Substitutions in a nanobody against bacterial ribonuclease H

The target is a bacterial ribonuclease H: MEPGSFVIYSDGSALRNPGPAGCGWVVLSSGKVVYEGFESIGHATNQVAEILAAAHGLNNLPANSSIDVHTDSLYVVQTMKGAFKKKANIEHWVFLDEAVRRHASVRFHHVKGHAGHDMNERADVLANKGSELSRKRLAAGS

The starting nanobody, numbered sequentially along its chain: QVQLVESGGGLVQVGGSLRLSCVVSGSIFRFYDVGWYRQAPGKRREMVADITYGGYTDYAGSVKGRFTISRDNAKKTSYLQMNNVKPEDTGVYYCRLGSYPPYWGQGTQVTVSS

This is the structural model for those sequences.
């Protein structure tokens, strides 16, 4: 997979806060969905799930790409724009910062419009697959 | 580019022990779950063990109590400790990183002999 211009819609999900959690993302190129994925992240908060969803989305793309990340998390958007300080979730922010540094440019946007909300809903379905996998794994380990 | 390399396979006697390693090259590992899968000739690839990035583990019933999965985030490595091995443990062992889409290794052969 070669570097390019991509749009990511990422979403985090936690069944309780904190609780079984997951990440989902959908990737568009030229207005079409070309990739999608999800990760289980075990026991986590909603905020952690949102940070990791953006990071996993970025890490699933080839390095040196130009990327626009859309999320409904103002926590992620405002923190990455410098409006919020990284006081908690330090190791998760380090992981997202590393994911951003792999690429030529990364910009963060809050989800807008019907099309943006449709793609965010698709990412949410994927995130819920991740959180359900976490629930099963945590239950098996009990 | 992410690559997974399994090692540590080989010939082991029934009741013996073997330790498999999966080293992940590239820039990612930390917040990914790791799994070990195996495939015997003529059979489907099956889950053996999973470990979350937070350390929670799950095992196939056939290996529970005998196998232990672990991870070292600093070394980007997962280990599968195989104790008290049985003939049915024979197969190619694959490392899996992530949930969907997964990254797979090329596999390492484990052969259990009497």

All structures and binding effects described here are computed, not measured.

Candidate 1. This variant changes binder tyrosine 53 to arginine, tyrosine 56 to tryptophan and tyrosine 100 to asparagine; predicted affinity falls far below the baseline, the starting design. No reliable pose emerges. In the baseline, CDR2's Tyr53 and Tyr56 rest on target Ile41 and Leu138, while CDR3's Tyr100 lies along the target strand from Glu36 to Phe38. Asparagine would cover less of that strand, but any of the substitutions could be responsible.

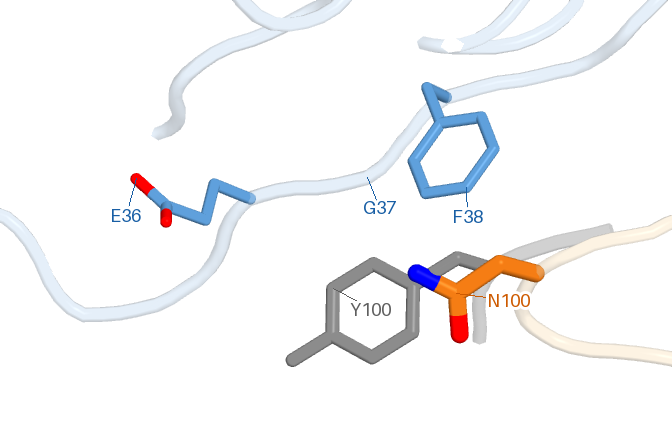
Tyrosine 100 to asparagine beside target Glu36, Gly37 and Phe38, with the old side chain gray, the new one orange and the target's residues blue. In every panel, a dashed line is a polar contact in that particular model; the discussion ignores those that don't recur across predictions.

Candidate 2. When serine 99 to tyrosine is introduced, the modelled complex is much weaker. Its geometry is uncertain. The original CDR3 serine sits against target Phe38 and Glu39, hydrogen bonding to Glu39 and the Ser40 backbone. A large ring probably cannot fit where a short polar side chain approaches the strand so closely.

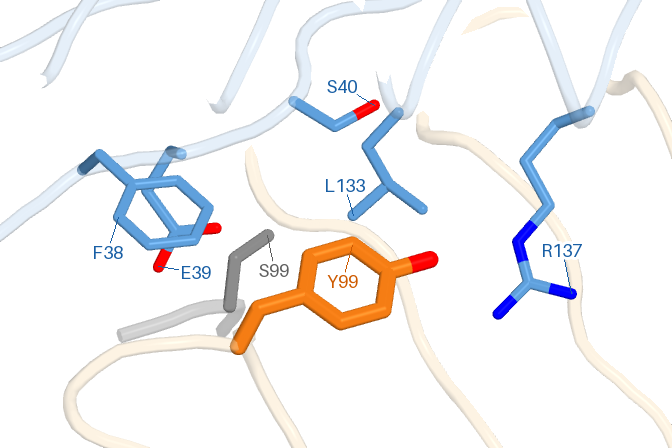
Serine 99 to tyrosine, with target Phe38, Glu39, Ser40, Leu133 and Arg137.

Candidate 3. Changing phenylalanine 31 to leucine, tyrosine 32 to alanine and tyrosine 53 to phenylalanine is predicted to be a major setback. The binder cannot be placed with confidence. In baseline CDR1, Phe31 nestles among target helix residues Leu52, Glu91, His92 and Phe95, and Tyr32 contacts target Glu39 and His56. Both positions shrink, while position 53 loses the hydroxyl that can bond to the target's Ile41 backbone. These costs cannot be separated.

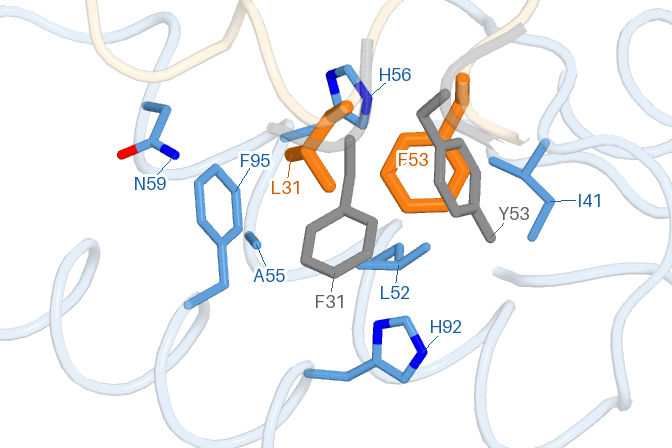
Phenylalanine 31 to leucine and tyrosine 53 to phenylalanine, with target residues including Ile41, Leu52, His56, His92 and Phe95.

Candidate 4. This variant changes aspartate 50 to leucine, tyrosine 56 to histidine and aspartate 58 to serine, all in CDR2; predicted affinity roughly matches the baseline, which is kept. Leu50 still lies against target Arg137 but cannot form the aspartate's salt bridge. His56 only grazes target Leu138, and Ser58 gives up packing on target Ala140. Binder Asp33 also loses its hydrogen bond to target Ser40 and its packing on Arg137. This edge of the interface appears forgiving.

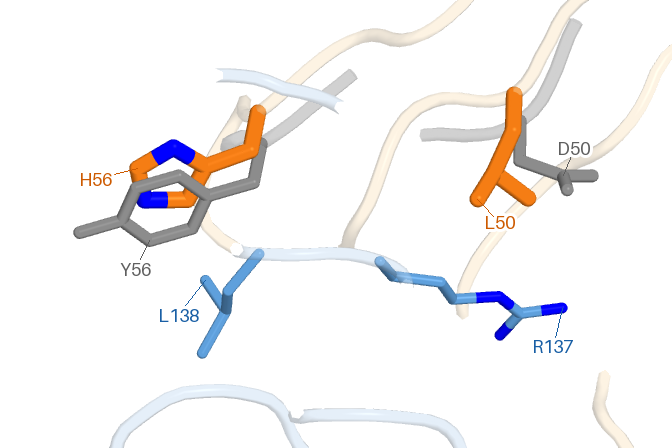
Tyrosine 56 to histidine and aspartate 50 to leucine, with target Arg137 and Leu138.

Candidate 5. When tyrosine 32 to leucine and glycine 98 to leucine are introduced, the computed complex is far weaker. No dependable pose is found. Leucine cannot reproduce Tyr32's hydrogen bond to target His56. CDR3's Gly98 only brushes target Glu39, yet a side chain there could crowd the interface or restrict the loop's shape. The pair alone does not show which matters.

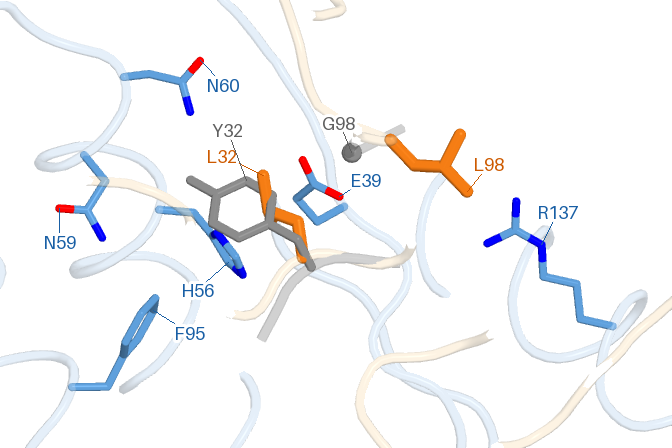
Tyrosine 32 to leucine and glycine 98 to leucine laid onto the baseline pose, with target residues including Glu39, His56, Phe95 and Arg137.

Candidate 6. The combination of arginine 30 to valine, phenylalanine 31 to valine and tyrosine 100 to serine is expected to be a severe setback. The pose is unresolved. The substitutions remove Arg30's salt bridge to target Glu91, the ring beside target Leu52 and Phe95, and the ring along the target strand. Such short replacements plausibly leave both helices and strand poorly covered.

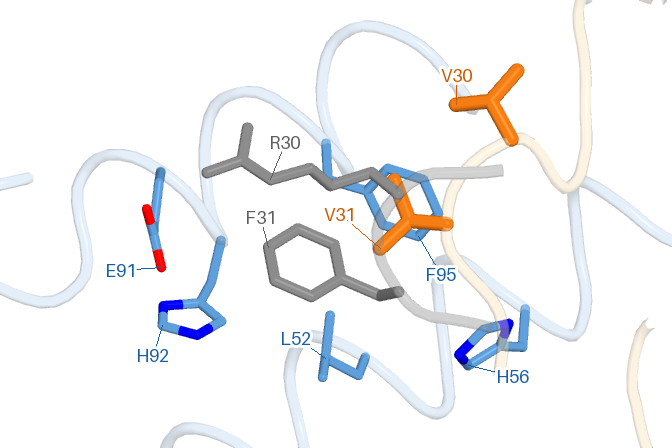
Phenylalanine 31 to valine and arginine 30 to valine laid onto the baseline pose, with target Leu52, His56, Glu91, His92 and Phe95.

Candidate 7. This variant changes aspartate 50 to glutamate and glycine 98 to serine; predicted affinity drops sharply from the baseline. There is no trustworthy pose to inspect. Glutamate keeps the charge that pairs with target Arg137, and candidate 4 tolerates losing that charge entirely. Suspicion therefore falls on replacing binder Gly98, although glutamate's extra length could also interfere.

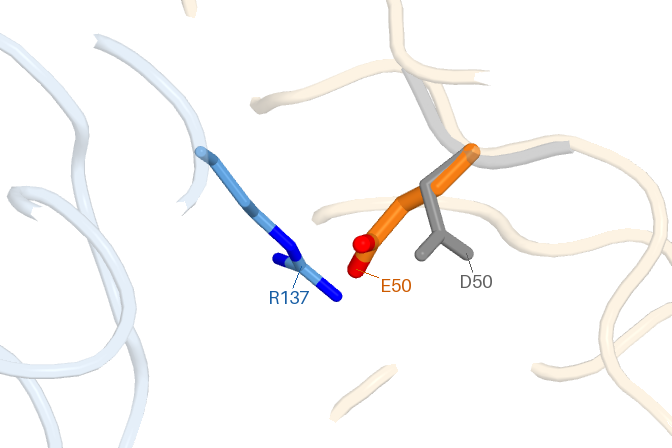
Aspartate 50 to glutamate laid onto the baseline pose, with target Arg137.

Candidate 8. When tyrosine 32 to leucine and glycine 54 to phenylalanine are introduced, the modelled complex is tighter, and this becomes the baseline. CDR2's Gly54 has no lasting target contact, whereas Phe54 covers target Ile41 and Gly42. Leu32 keeps the packing on target Glu39 and His56 without the tyrosine's hydrogen bond. Binder Phe31 and Asp33 also lose hydrogen bonds, to target His56 and Ser40 respectively. The new nonpolar contact may outweigh these losses, though neither substitution is tested alone. Leu32's acceptance here also points toward Gly98 as the trouble in candidate 5.

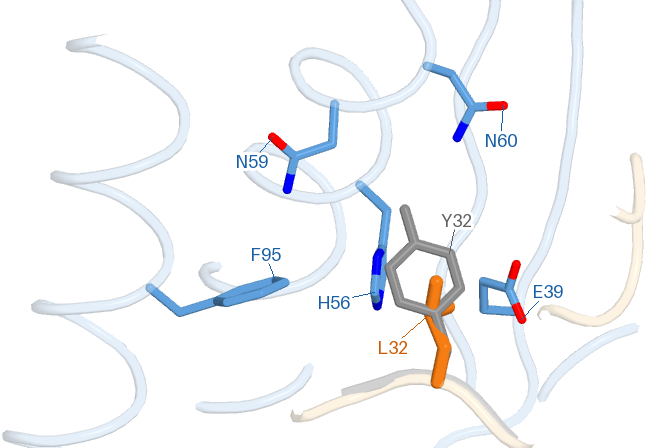
Tyrosine 32 to leucine, with target Glu39, His56, Asn59, Asn60 and Phe95.

Candidate 9. Tyrosine 53 to isoleucine is predicted to be a large setback. The model settles on no convincing pose. Tyr53 both packs against target Ile41 and hydrogen bonds to its backbone, while isoleucine offers a shorter, branched surface with no polar group. This lone substitution shows that the tyrosine matters, without distinguishing ring from hydroxyl, and its loss may also contribute to candidates 1 and 3.

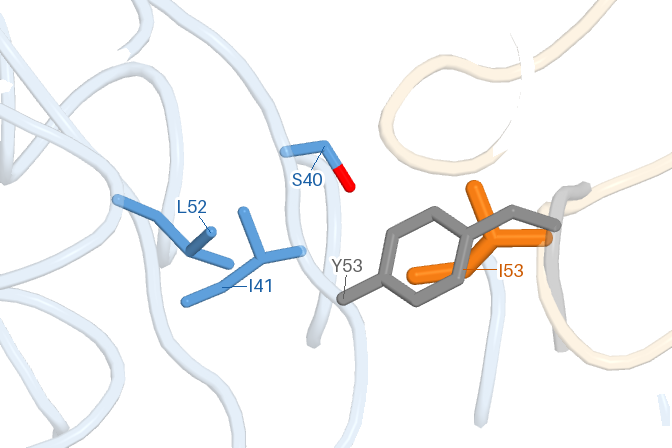
Tyrosine 53 to isoleucine laid onto the baseline pose, with target Ser40, Ile41 and Leu52.

Candidate 10. This variant changes tyrosine 56 to leucine and glycine 98 to histidine; computed affinity is greatly reduced relative to the baseline. The binding geometry is again in doubt. Baseline Tyr56 leans on target Leu138 and Gly141, but candidate 4 suggests that position has some freedom. Binder Gly98, beside target Glu39, is the likelier cause, since leucine, serine and histidine there all accompany large predicted losses.

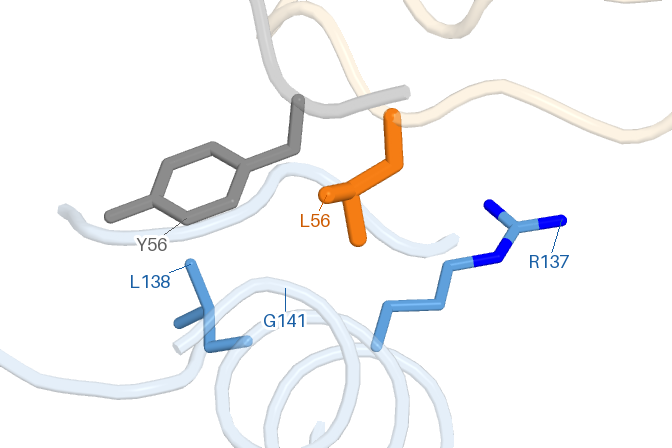
Tyrosine 56 to leucine, with target Arg137, Leu138 and Gly141.

Candidate 11. When threonine 52 to serine and serine 99 to aspartate are introduced, the predicted complex is much weaker. CDR2's position 52 loses a faint contact with target Arg137. Asp99 gives up the serine's packing and hydrogen bonds on the strand and places a negative charge near target Glu39. Repulsion with no compensating contact is a plausible cause in this setting, where binder Asp33 is also acidic.

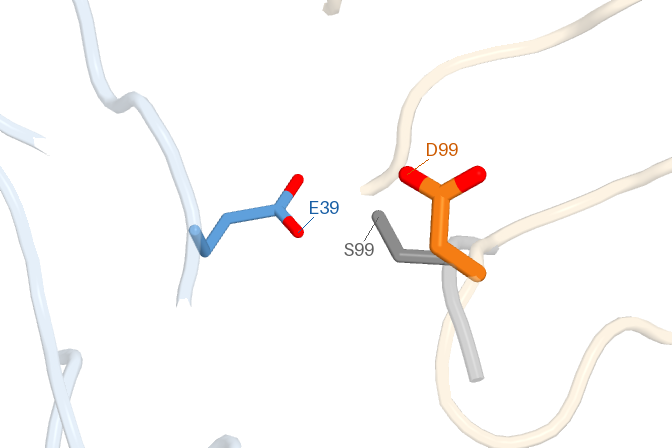
Serine 99 to aspartate beside target Glu39, with the baseline binder laid onto the new pose.

Candidate 12. Changing serine 27 to valine, aspartate 33 to tryptophan and tyrosine 103 to glycine is expected to be a major setback. CDR1's position 33 trades its salt bridge with target Arg137 for a hydrogen bond to target Glu39. Positions 27 and 103 lose light contacts with the target helices. The pose shifts, taking binder Leu32 off target Glu39 and His56 and moving binder Ile28 from target Asn59 to Phe95 and Glu98. Tryptophan's bulk may be displacing the loop.

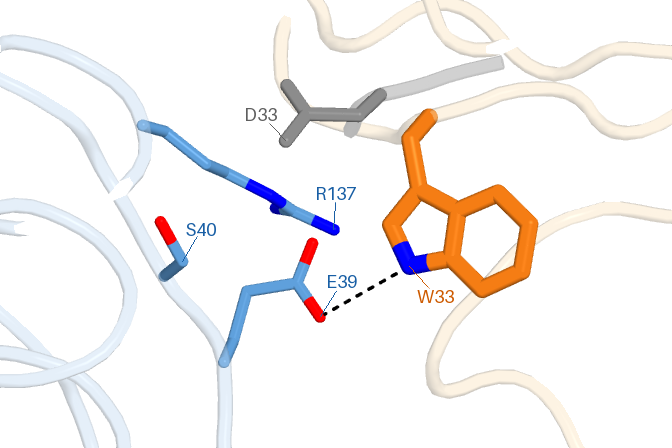
Aspartate 33 to tryptophan, with target Glu39, Ser40 and Arg137.

Candidate 13. This variant changes serine 27 to alanine, phenylalanine 31 to glutamine and aspartate 33 to glycine; predicted affinity lies far below the baseline. No credible pose is obtained. Ser27 contributes little contact, but glutamine puts a polar amide where Phe31 meets target Leu52 and Phe95, and glycine removes the salt bridge to target Arg137. Either of those CDR1 changes could account for the loss.

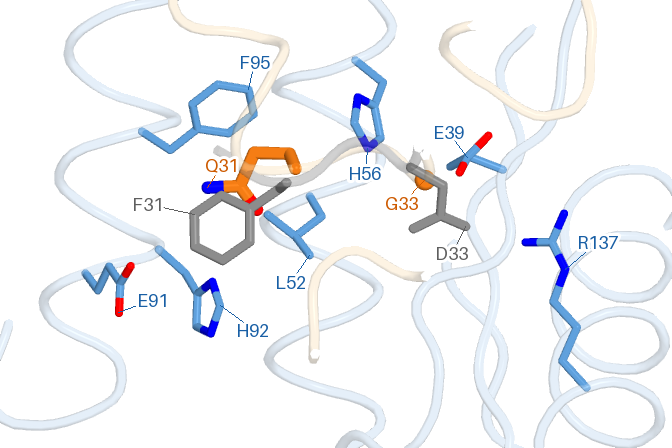
Phenylalanine 31 to glutamine and aspartate 33 to glycine, with target residues including Glu39, Leu52, His92, Phe95 and Arg137.

Candidate 14. When aspartate 33 to asparagine, serine 99 to aspartate and proline 101 to serine are introduced, the modelled complex is tighter, and all are carried forward. Asn33 leaves target Arg137 and hydrogen bonds to target Glu39 and the Ser40 backbone. Asp99 remains near Glu39 but now forms a salt bridge with Arg137, bonds to the Ser40 backbone and packs against target Leu133. Ser101, like the proline, touches the target only lightly, while neighboring Pro102 gains packing on target Tyr35 and Tyr103 a bond to the target's Asn60 backbone. The contrast with candidate 11 suggests that Asp99 works once position 33 is neutral, although Ser101 and the retained Thr52 may also matter.

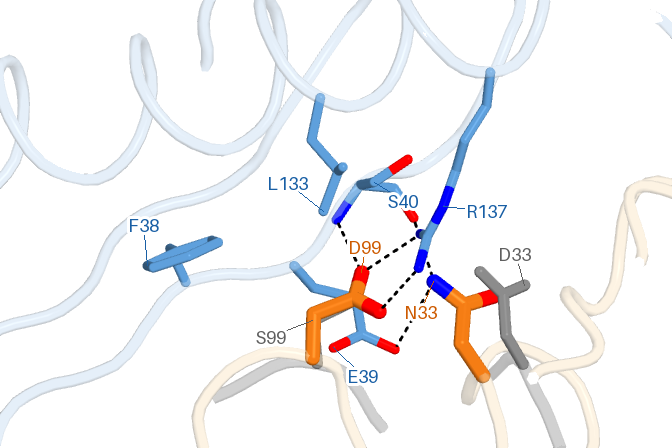
Serine 99 to aspartate and aspartate 33 to asparagine, with target Phe38, Glu39, Ser40, Leu133 and Arg137.

Candidate 15. The pairing of serine 27 to arginine and asparagine 33 to histidine is predicted to be a setback. Arg27 turns a hydrogen bond with target Glu98 into a salt bridge, and His33 keeps the side-chain bonds to target Glu39 and Ser40. However, the binder backbone loses its hydrogen bonds to Glu39 at positions 33 and 99, and to target His56 at position 31. The larger side chains may disturb a close fit that the new salt bridge cannot make up for.

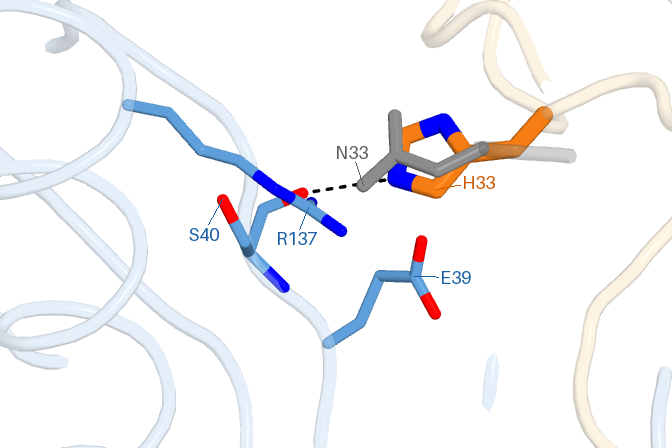
Asparagine 33 to histidine, with target Glu39, Ser40 and Arg137.

Candidate 16. This variant changes only leucine 32 to phenylalanine; predicted affinity rises, making it the new baseline. Leu32 packs against target His56 alone, whereas the ring also reaches target Asn59 and Phe95. Binder Ile28 gains contact with target Arg102, and binder Arg30 with Phe95, although Tyr103 loses its bond to the target's Asn60 backbone. The broader aromatic surface probably fills the space between the helices more completely.

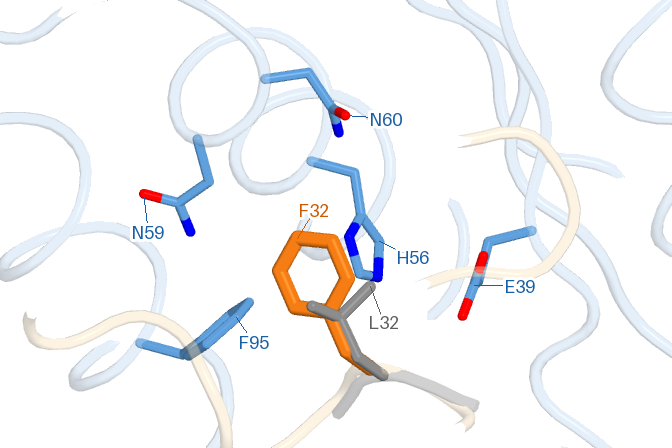
Leucine 32 to phenylalanine, with target Glu39, His56, Asn59, Asn60 and Phe95.

Candidate 17. When phenylalanine 32 to leucine, aspartate 99 to asparagine and tyrosine 103 to threonine are introduced, the computed complex is weaker. The pose shifts, and Leu32 retains only target Phe95. Asn99 hydrogen bonds to target Glu39 but loses the Arg137 salt bridge and Ser40 bond. Thr103 lacks the tyrosine's contacts with target Asn59 and Asn60. Reversing candidate 16 probably explains part of the loss, and relieving the repulsion with Glu39 does not rescue the combination.

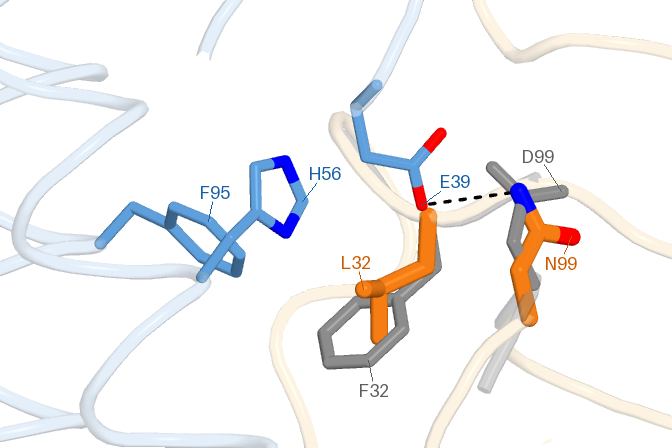
Aspartate 99 to asparagine and phenylalanine 32 to leucine near target Glu39, His56 and Phe95, with the baseline binder laid onto the new pose.

The best design overall is candidate 16, with a confidently modelled interface and far better predicted binding than the start. It carries tyrosine 32 to phenylalanine, aspartate 33 to asparagine, glycine 54 to phenylalanine, serine 99 to aspartate and proline 101 to serine.

Its sequence is: QVQLVESGGGLVQVGGSLRLSCVVSGSIFRFFNVGWYRQAPGKRREMVADITYFGYTDYAGSVKGRFTISRDNAKKTSYLQMNNVKPEDTGVYYCRLGDYSPYWGQGTQVTVSS

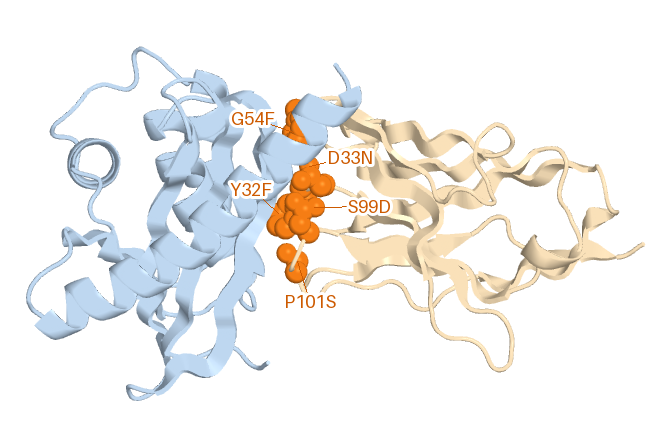
The whole final complex, with the target pale blue, the binder pale orange and side chains that differ from the start as orange spheres.

On the target's helices, the predictions favor aromatic rings at binder positions 31 and 32, covering Leu52, His56, His92 and Phe95, with binder Arg30 paired to target Glu91. Along the target's strand, they favor binder Tyr100 over Glu36 to Phe38, and binder Tyr53 and Phe54 at Ile41. Between these patches, target Glu39, Ser40 and Arg137 are best met by compact polar side chains: a neutral asparagine at binder position 33 together with an aspartate at 99. Binder positions 50, 56 and 58 appear to allow some variation.

The predictions argue against a bulky ring at binder position 99 and against replacing Tyr53 with an aliphatic residue. On evidence from combined substitutions only, they also discourage shrinking Phe31 or Tyr100, enlarging position 33, placing acids at both 33 and 99, and adding any side chain at Gly98.